Changing a minibinder against a gammaproteobacterial DNA-binding protein

The starting design is a 64-residue minibinder that rests two helices against a DNA-binding protein from Gammaproteobacteria. The target chain shown may be just one domain of that protein.

Target: MPNYHCIIQDRLVPPAIRAQLANSITDIHCSLTGAPRHFVHVLFWPLLPENAFSGGQPAEFAIVKAQIRRGRSKEVKEKMLSEITTLWTSLTGMSKNNLLVSFSEIPGENAMEFGLVLPDPEFDHIWLKENGFIDEVPASGKGTATA

Starting design: MTEEEFAEEEAYLARYEQHLRNVLEEYLAQGASPRYIRTQRDALRALAGYRREVREKQARARAQ

Predicted complex (target, then binder):
């Protein structure tokens, strides 16, 4: 966790650019939250042209929906939404009017990853150390949205 | 892929590359953050590699 679901007509984004979107979404998330990169998952869900509608009309529209753990600050979430929107429009040429970026939040305890129940973000440093993902607790300000 | 399909793909990728170049030029003119500029340059490099792969695929198809 997190996991980003990018729903788009696959002809609108070449494979090489999908890879760049996935890498850059991961960079944005990790930069703003301090999360380790291998916890960030980005999935592309292709649509046939006839399977996308907006306002009841055929449309070129993209949805980036992310499931994240609860506990990120409003400010961090707003910056993540803004950065992902800028990234998406710059790499695809899509208007921001044809893009929806959204978060859904779940308690960390409602997710299991690598066979382990996840903590809420404020406990990430200790949880990562206790489970062998890091050797030391990182400097203050990384891995917490509320610090 | 047919010759027509290869031509359509190349035209699409050329327009895509021009879009990325236009955004990069705008970012440079505006003094955008280094991260935005690096993102655009990385995308251009990745697209150039992909376009080379498509051209190589076409060359192999023609050699059949």
């Amino acid at each position: 966790m997190p996991n980003y679901h990018c729903i788009i007509q696959d002809r609108l984004v070449p494979p090489a650019i999908r890879a760049q979107l996935a890498n850059s979404i991961t960079d944005i998330h990790c930069s703003l939250t301090g999360a380790p990169r291998h916890f960030v998952h980005v999935l592309f869900w292709p649509l046939l042209p006839e399977n996308a509608f907006s306002g009841g009309q055929p449309a070129e529209f993209a949805i980036v929906k992310a499931q994240i753990r609860r506990g990120r600050s409003k400010e961090v979430k707003e910056k993540m939404l803004s950065e992902i929107t800028t990234l998406w429009t710059s790499l695809t040429g899509m208007s921001k009017n044809n893009l929806l970026v959204s978060f859904s939040e779940i308690p960390g305890e409602n997710a299991m990853e690598f066979g382990l129940v996840l903590p809420d973000p404020e406990f990430d440093h200790i949880w990562l150390k206790e489970n062998g993902f890091i050797d030391e607790v990182p400097a203050s300000g990384k891995g917490t949205a509320t610090a | 892929m047919t010759e027509e399909e290869f031509a359509e793909e190349e035209a699409y990728l050329a327009r895509y590359e021009q879009h990325l170049r236009n955004v990069l030029e705008e970012y440079l003119a505006q003094g955008a953050s280094p991260r935005y500029i690096r993102t655009q340059r990385d995308a251009l490099r990745a697209l150039a590699g992909y376009r080379r792969e498509v051209r190589e695929k076409q060359a192999r198809a023609r050699a059949q």

From binder helix 1, Tyr12, Leu13 and Tyr16 gather around the target's loop residue Pro14, joined by Leu47 and Tyr50 from helix 2. The binder's Tyr16, Leu20 and Thr39 lie against target Leu91. Among the polar links, binder His19 and Gln40 hydrogen-bond to target Ser90, and binder Arg35 forms a salt bridge with target Glu83.

All structures and outcomes here come from comparing computed models, and none is measured. Each variant is built on the best design so far, called the parent.

1. With R45Q, the binder is predicted to grip the target about the same. Neither arginine nor glutamine at this helix 2 position keeps in touch with the target, so removing the charge appears to matter little. The starting design remains the parent.

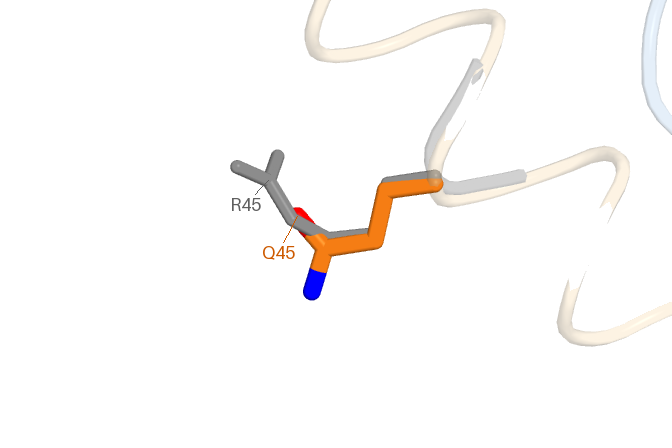
R45Q, with no target residue near enough to draw; close-ups show the old side chain in gray, the new in orange and target residues in blue. Only one of the repeated predictions is pictured each time, with dashes for its possible hydrogen bonds; the text follows the consensus of the predictions, so the two can differ.

2. When you put E10W/Y36D into the binder, predicted affinity falls sharply, and the model cannot place it reliably. In the parent, Glu10 has no lasting target contact and Tyr36 only grazes target Thr86. An aspartate might be repelled by target Glu83 nearby, but the new tryptophan could also be responsible. Both changes are dropped.

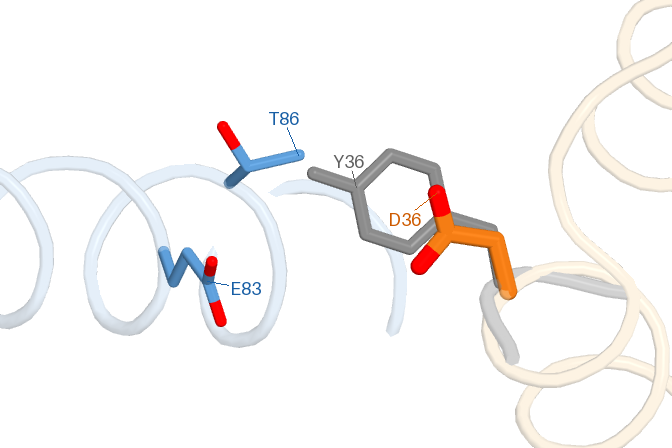
Y36D near target Glu83 and Thr86.

3. Against the parent, L13K is predicted to underperform by a wide margin, with no dependable bound arrangement. Binder Leu13 lies against the nonpolar ring of target Pro14. Lysine probably brings a charge to a spot that cannot compensate it for shedding water, so leucine stays.

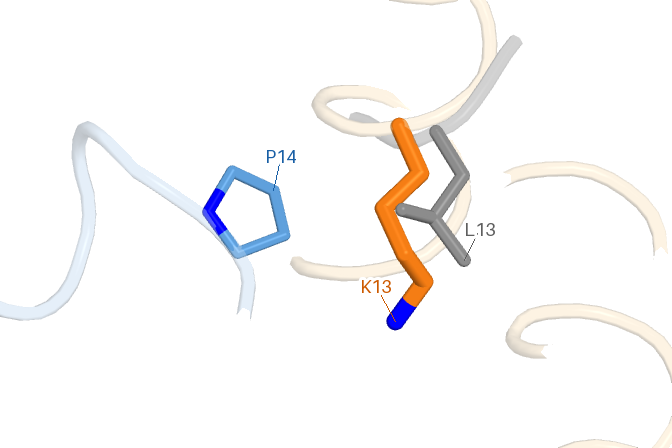
L13K beside target Pro14.

4. Where L20K/Y36F is made, computed affinity drops steeply and the binder's placement becomes uncertain. Binder Leu20 covers target Leu91, a hydrophobic contact that lysine would suit poorly. That seems likelier to hurt than removing the hydroxyl from peripheral Tyr36, though the effects are not separated. Neither change is kept.

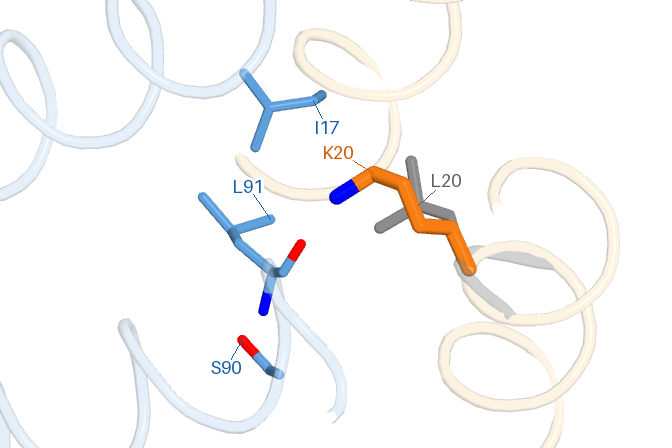
L20K, overlaid on the parent's pose, with target Ile17, Ser90 and Leu91.

5. With A43I, the modelled grip is far worse, and no clear docking emerges. Binder Ala43, in helix 2, just reaches target Ile17, Gln20 and Leu91. Such light contact can look like room to fill, but the result suggests that isoleucine crowds these neighbors. Alanine stays.

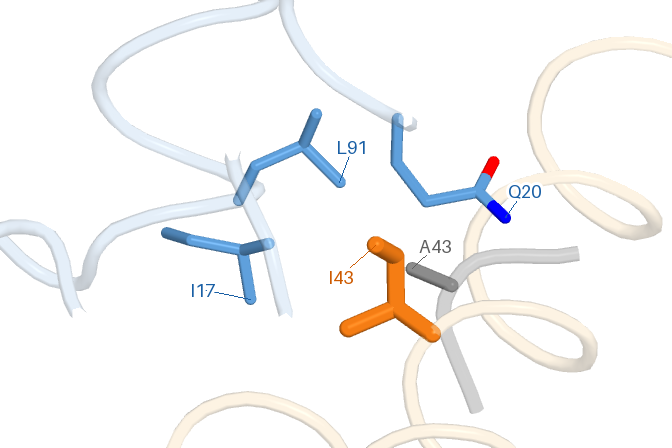
A43I among target Ile17, Gln20 and Leu91.

6. When you put Y12L/A43M into the binder, expected affinity falls a long way and the complex is poorly defined. The binder gives up Tyr12's hydrogen bonds to the backbone of target Arg11 and Leu12, along with the aromatic ring it holds against target Pro14. Methionine also enlarges position 43, which might alone explain the loss. The pair is discarded.

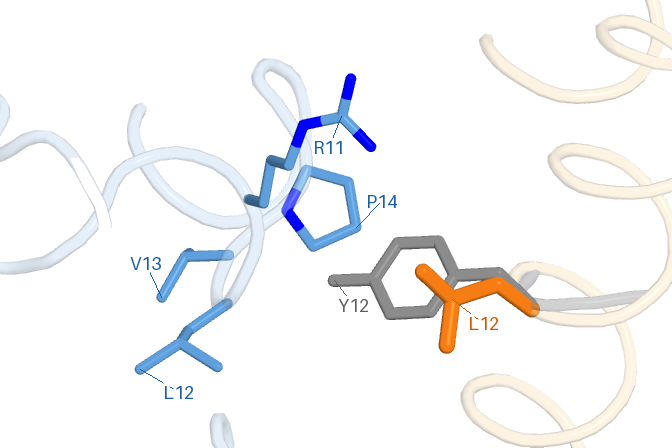
Y12L, overlaid on the parent's pose, with target Arg11, Leu12, Val13 and Pro14.

7. L20E/L47W is predicted to trail the parent badly, again without a trustworthy placement. Glutamate puts a charge where binder Leu20 meets target Leu91, while tryptophan adds bulk where binder Leu47 meets target Pro14 and Ile17. Either could disrupt the fit, and the parent stands.

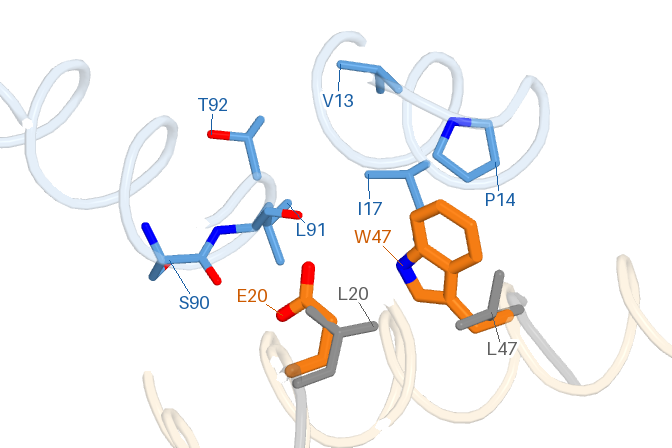
L20E/L47W, overlaid on the parent's pose, with target Pro14, Ile17 and Leu91.

8. Where Y12W/L13F is made, predicted affinity is preserved. Binder Trp12 still meets target Pro14 but lacks the tyrosine's hydrogen bonds. Binder Phe13 and Leu47 fall out of contact with that proline, while binder Tyr27 gains a hydrogen bond to target Ser90. The old bonds from position 12 thus look dispensable, and position 13 can accept another nonpolar residue. With no gain, the parent is unchanged.

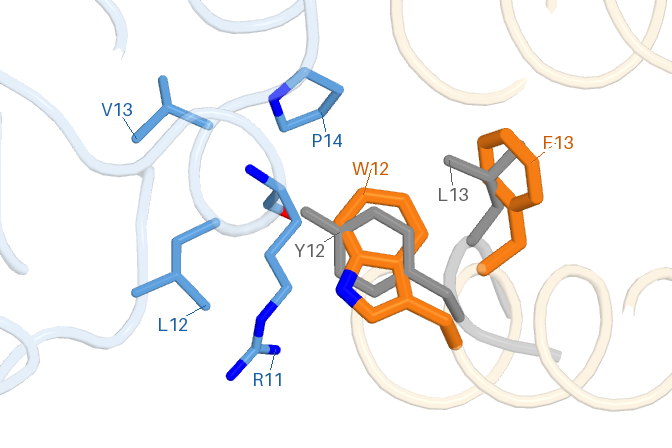
Y12W/L13F beside target Arg11, Leu12, Val13 and Pro14.

9. With L13I/Y36F, the binder is expected to grip far worse, and its position is unresolved. Isoleucine branches close to the backbone and may fit target Pro14 less well than leucine. However, Y36F has now appeared in two large losses, so Tyr36 may matter more than its faint touch on target Thr86 implies. Neither change goes forward.

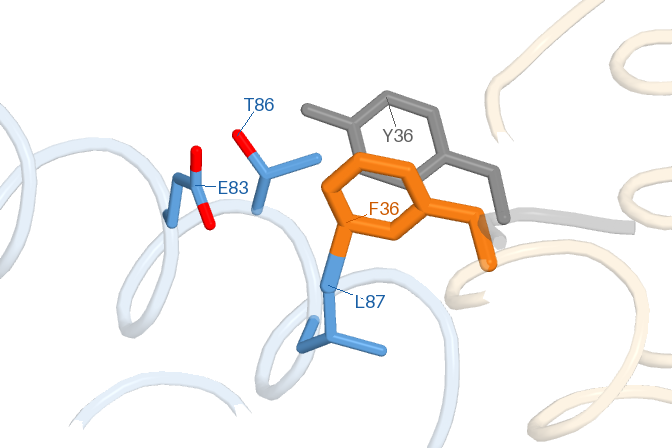
Y36F near target Glu83, Thr86 and Leu87.

10. When you put Y16W/R35Q into the binder, computed affinity falls. Binder Trp16 keeps the hydrogen bond to target Leu91's backbone and spreads onto target Leu12, Val13 and Thr92, but no longer nestles against Leu91. Binder Gln35 loses the salt bridge to target Glu83, although another forms between binder Glu9 and target Arg11. Either the larger ring or the lost bridge could be the cost, and both changes are dropped.

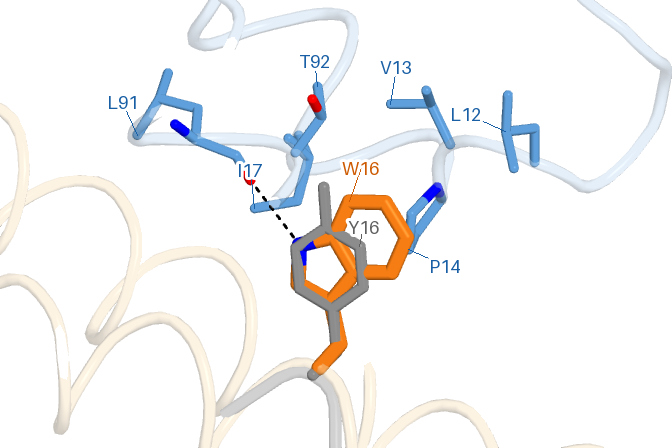
Y16W among target Leu12, Val13, Pro14, Ile17, Leu91 and Thr92.

11. A46G is predicted to match the parent. Removing this helix 2 methyl group trades contact with target Gln20 for a brush with target Ala16. Binder Ala43 now meets Gln20, perhaps compensating, and binder Tyr16 moves its hydrogen bond from the backbone of target Leu91 to that of target Leu12. The change is not adopted.

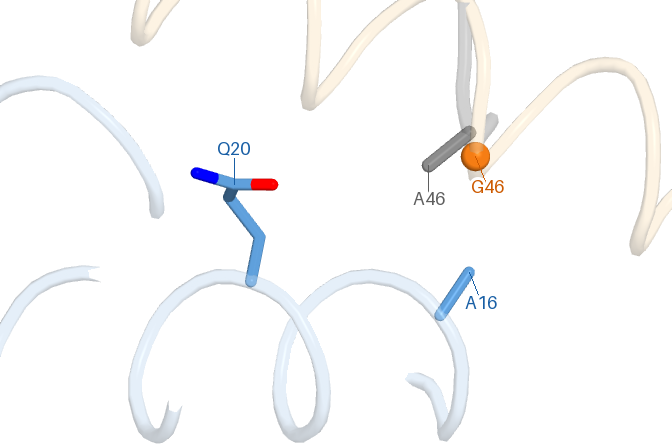
A46G near target Ala16 and Gln20.

12. Where A43V is made, modelled affinity plunges and no reliable complex forms. Valine is smaller than isoleucine, yet apparently still too large beside target Ile17, Gln20 and Leu91. Both also favor a helix less than alanine does, which may contribute. Binder Ala43 is retained.

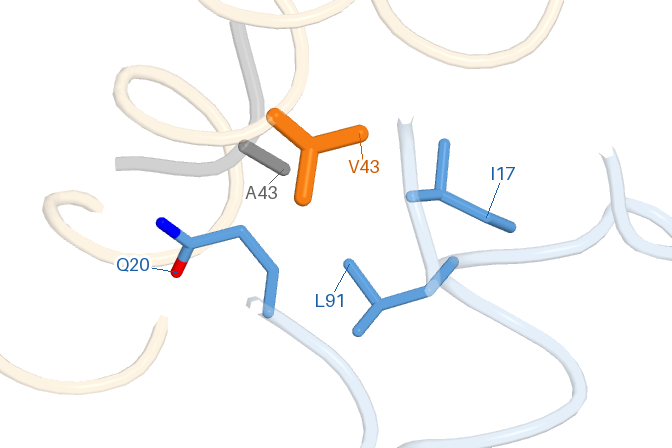
A43V among target Ile17, Gln20 and Leu91.

13. With Y12W/A43N, the predicted grip is far worse, leaving the binding arrangement in doubt. Binder Trp12 was tolerated beside target Pro14 in variant 8, albeit alongside L13F, so suspicion falls on Asn43. Every replacement for Ala43, polar or nonpolar, has been larger, which points to limited space. The starting design is still the parent.

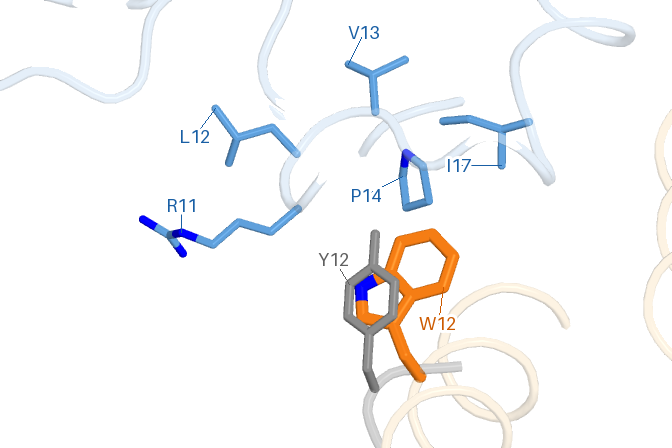
Y12W beside target Arg11, Leu12, Val13, Pro14 and Ile17.

14. When you put Y16L into the binder, predicted affinity rises greatly. Binder Leu16 sits against target Pro14 and Thr92, giving up the tyrosine's hydrogen bond to target Leu91. Binder Tyr12 now leans on target Leu12, and binder His19 and Gln40 gain hydrogen bonds to the backbone of target Thr89 and Ser90, respectively. Some contacts fade, including binder Tyr27 with target Ser90 and binder Leu47 with target Pro14. The smaller side chain plausibly lets helix 1 seat better. This variant becomes the parent.

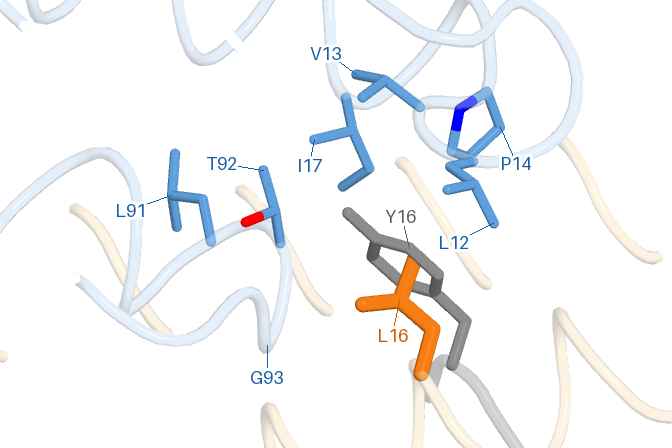
Y16L among target Pro14, Ile17, Leu91 and Thr92.

15. Y12F/A46R is predicted to outperform the new parent. Binder Phe12 keeps the ring against target Leu12 and Pro14, shedding the hydroxyl and its backbone hydrogen bond. Binder Arg46 stretches across target Ala16, Ala19 and Gln20 and hydrogen-bonds to Gln20. A more hydrophobic ring or a longer reach could each help, and this comparison cannot divide the credit. Both are carried forward with Y16L.

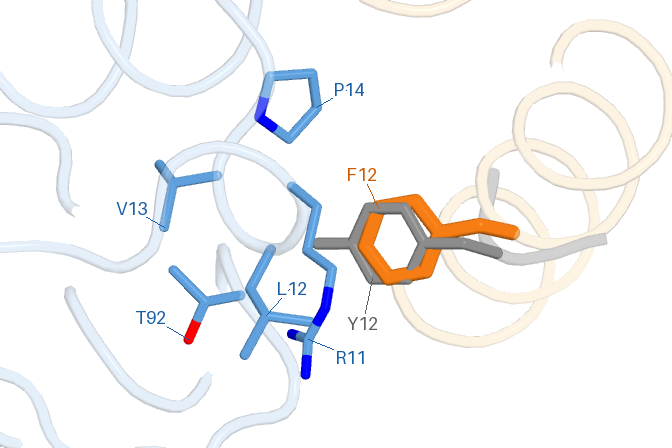
Y12F beside target Arg11, Leu12, Val13, Pro14 and Thr92.

16. Where D42N/R46A is made, expected affinity is preserved. Binder position 42 only skims target Gln20 with either residue. The restored Ala46 still touches Gln20 but loses arginine's hydrogen bond and wider reach, while binder Tyr27 gains a hydrogen bond to target Ser90. Unless Asn42 is compensating, Arg46 adds little. The parent keeps Asp42 and Arg46.

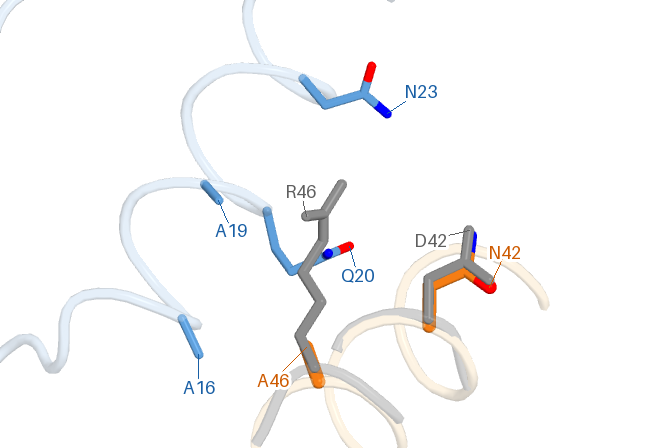
D42N/R46A near target Ala16, Ala19, Gln20 and Asn23.

17. With T39V, the computed grip is about the same. Valine swaps threonine's hydroxyl for a methyl and meets target Leu91 just as before. Their shared shape seems to matter more than polarity at this helix 2 position. Thr39 stays.

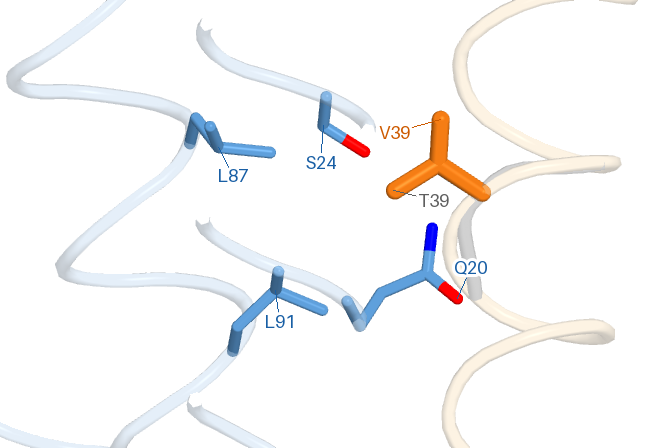
T39V near target Gln20, Ser24, Leu87 and Leu91.

18. When you put D42N alone into the binder, predicted affinity holds. Its contact with target Gln20 remains marginal, so it is unlikely to have masked a loss in variant 16. That makes binder Phe12 the likelier source of variant 15's gain, though Y12F is never tested alone. The parent is unchanged.

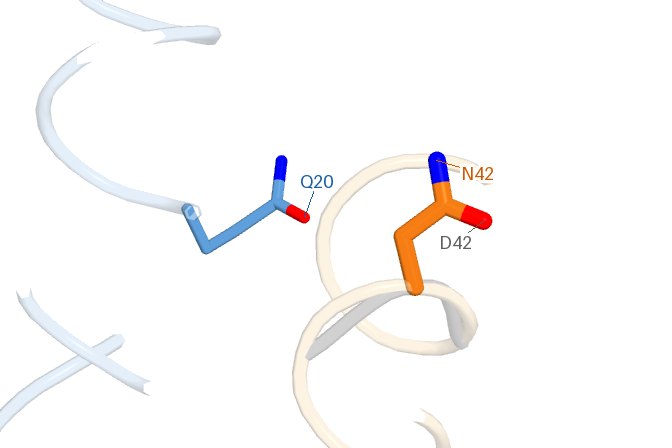
D42N beside target Gln20.

19. R21K is predicted to match the parent. This helix 1 change keeps the positive charge, and neither side chain engages the target consistently. It is not adopted.

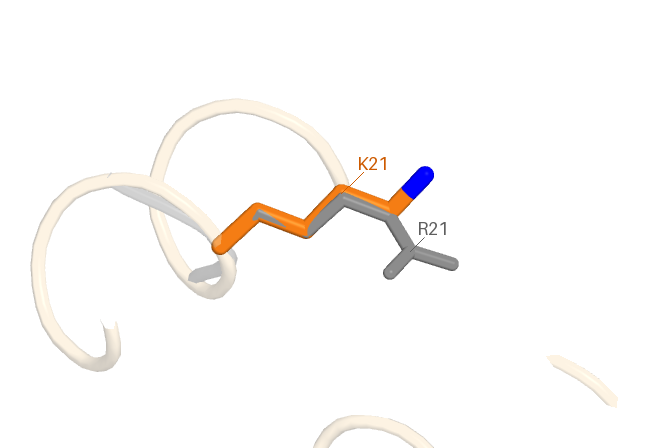
R21K, with no target residue near enough to draw.

The best design overall is variant 15, carrying Y12F/Y16L/A46R. It is predicted to bind far better than the starting design, with a confidently modelled interface.

Final design: MTEEEFAEEEAFLARLEQHLRNVLEEYLAQGASPRYIRTQRDALRRLAGYRREVREKQARARAQ

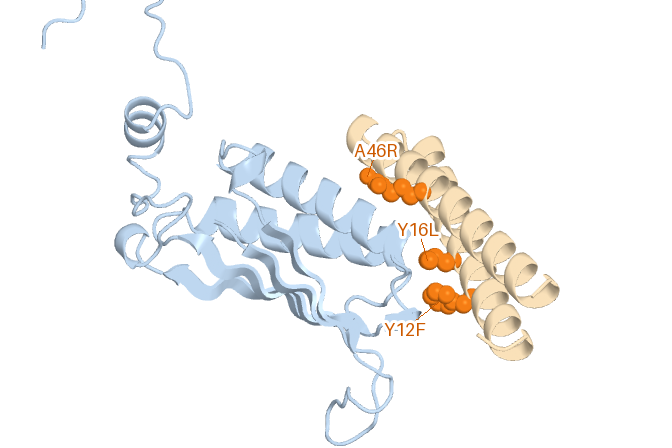
The final complex, with the target pale blue, the binder pale orange and side chains that differ from the start as orange spheres.

The predictions favor a compact, largely nonpolar surface around target Pro14, Ile17 and Leu91. Binder Phe12, Leu13, Leu16 and Tyr50 surround the proline, with Leu16 also reaching target Ile17 and Thr92. Leucine in place of tyrosine at position 16 is the best-supported gain, and an aromatic ring at position 12 seems not to need a hydroxyl. Over target Leu91, the models favor binder Leu20 and either threonine or valine at position 39.

The accompanying polar links run from binder His19 to the backbone of target Thr89, Ser90 and Gly93, from binder Gln40 to target Ser90, and from binder Arg35 to target Glu83, though none is tested alone. Binder positions 21, 42, 45 and 46 tolerate the changes tried. The predictions argue against anything larger than alanine at position 43, against lysine at 13 and, less directly, against a charge at 20. Tyr36 is best left in place, since every variant altering it fares badly, although always alongside another change.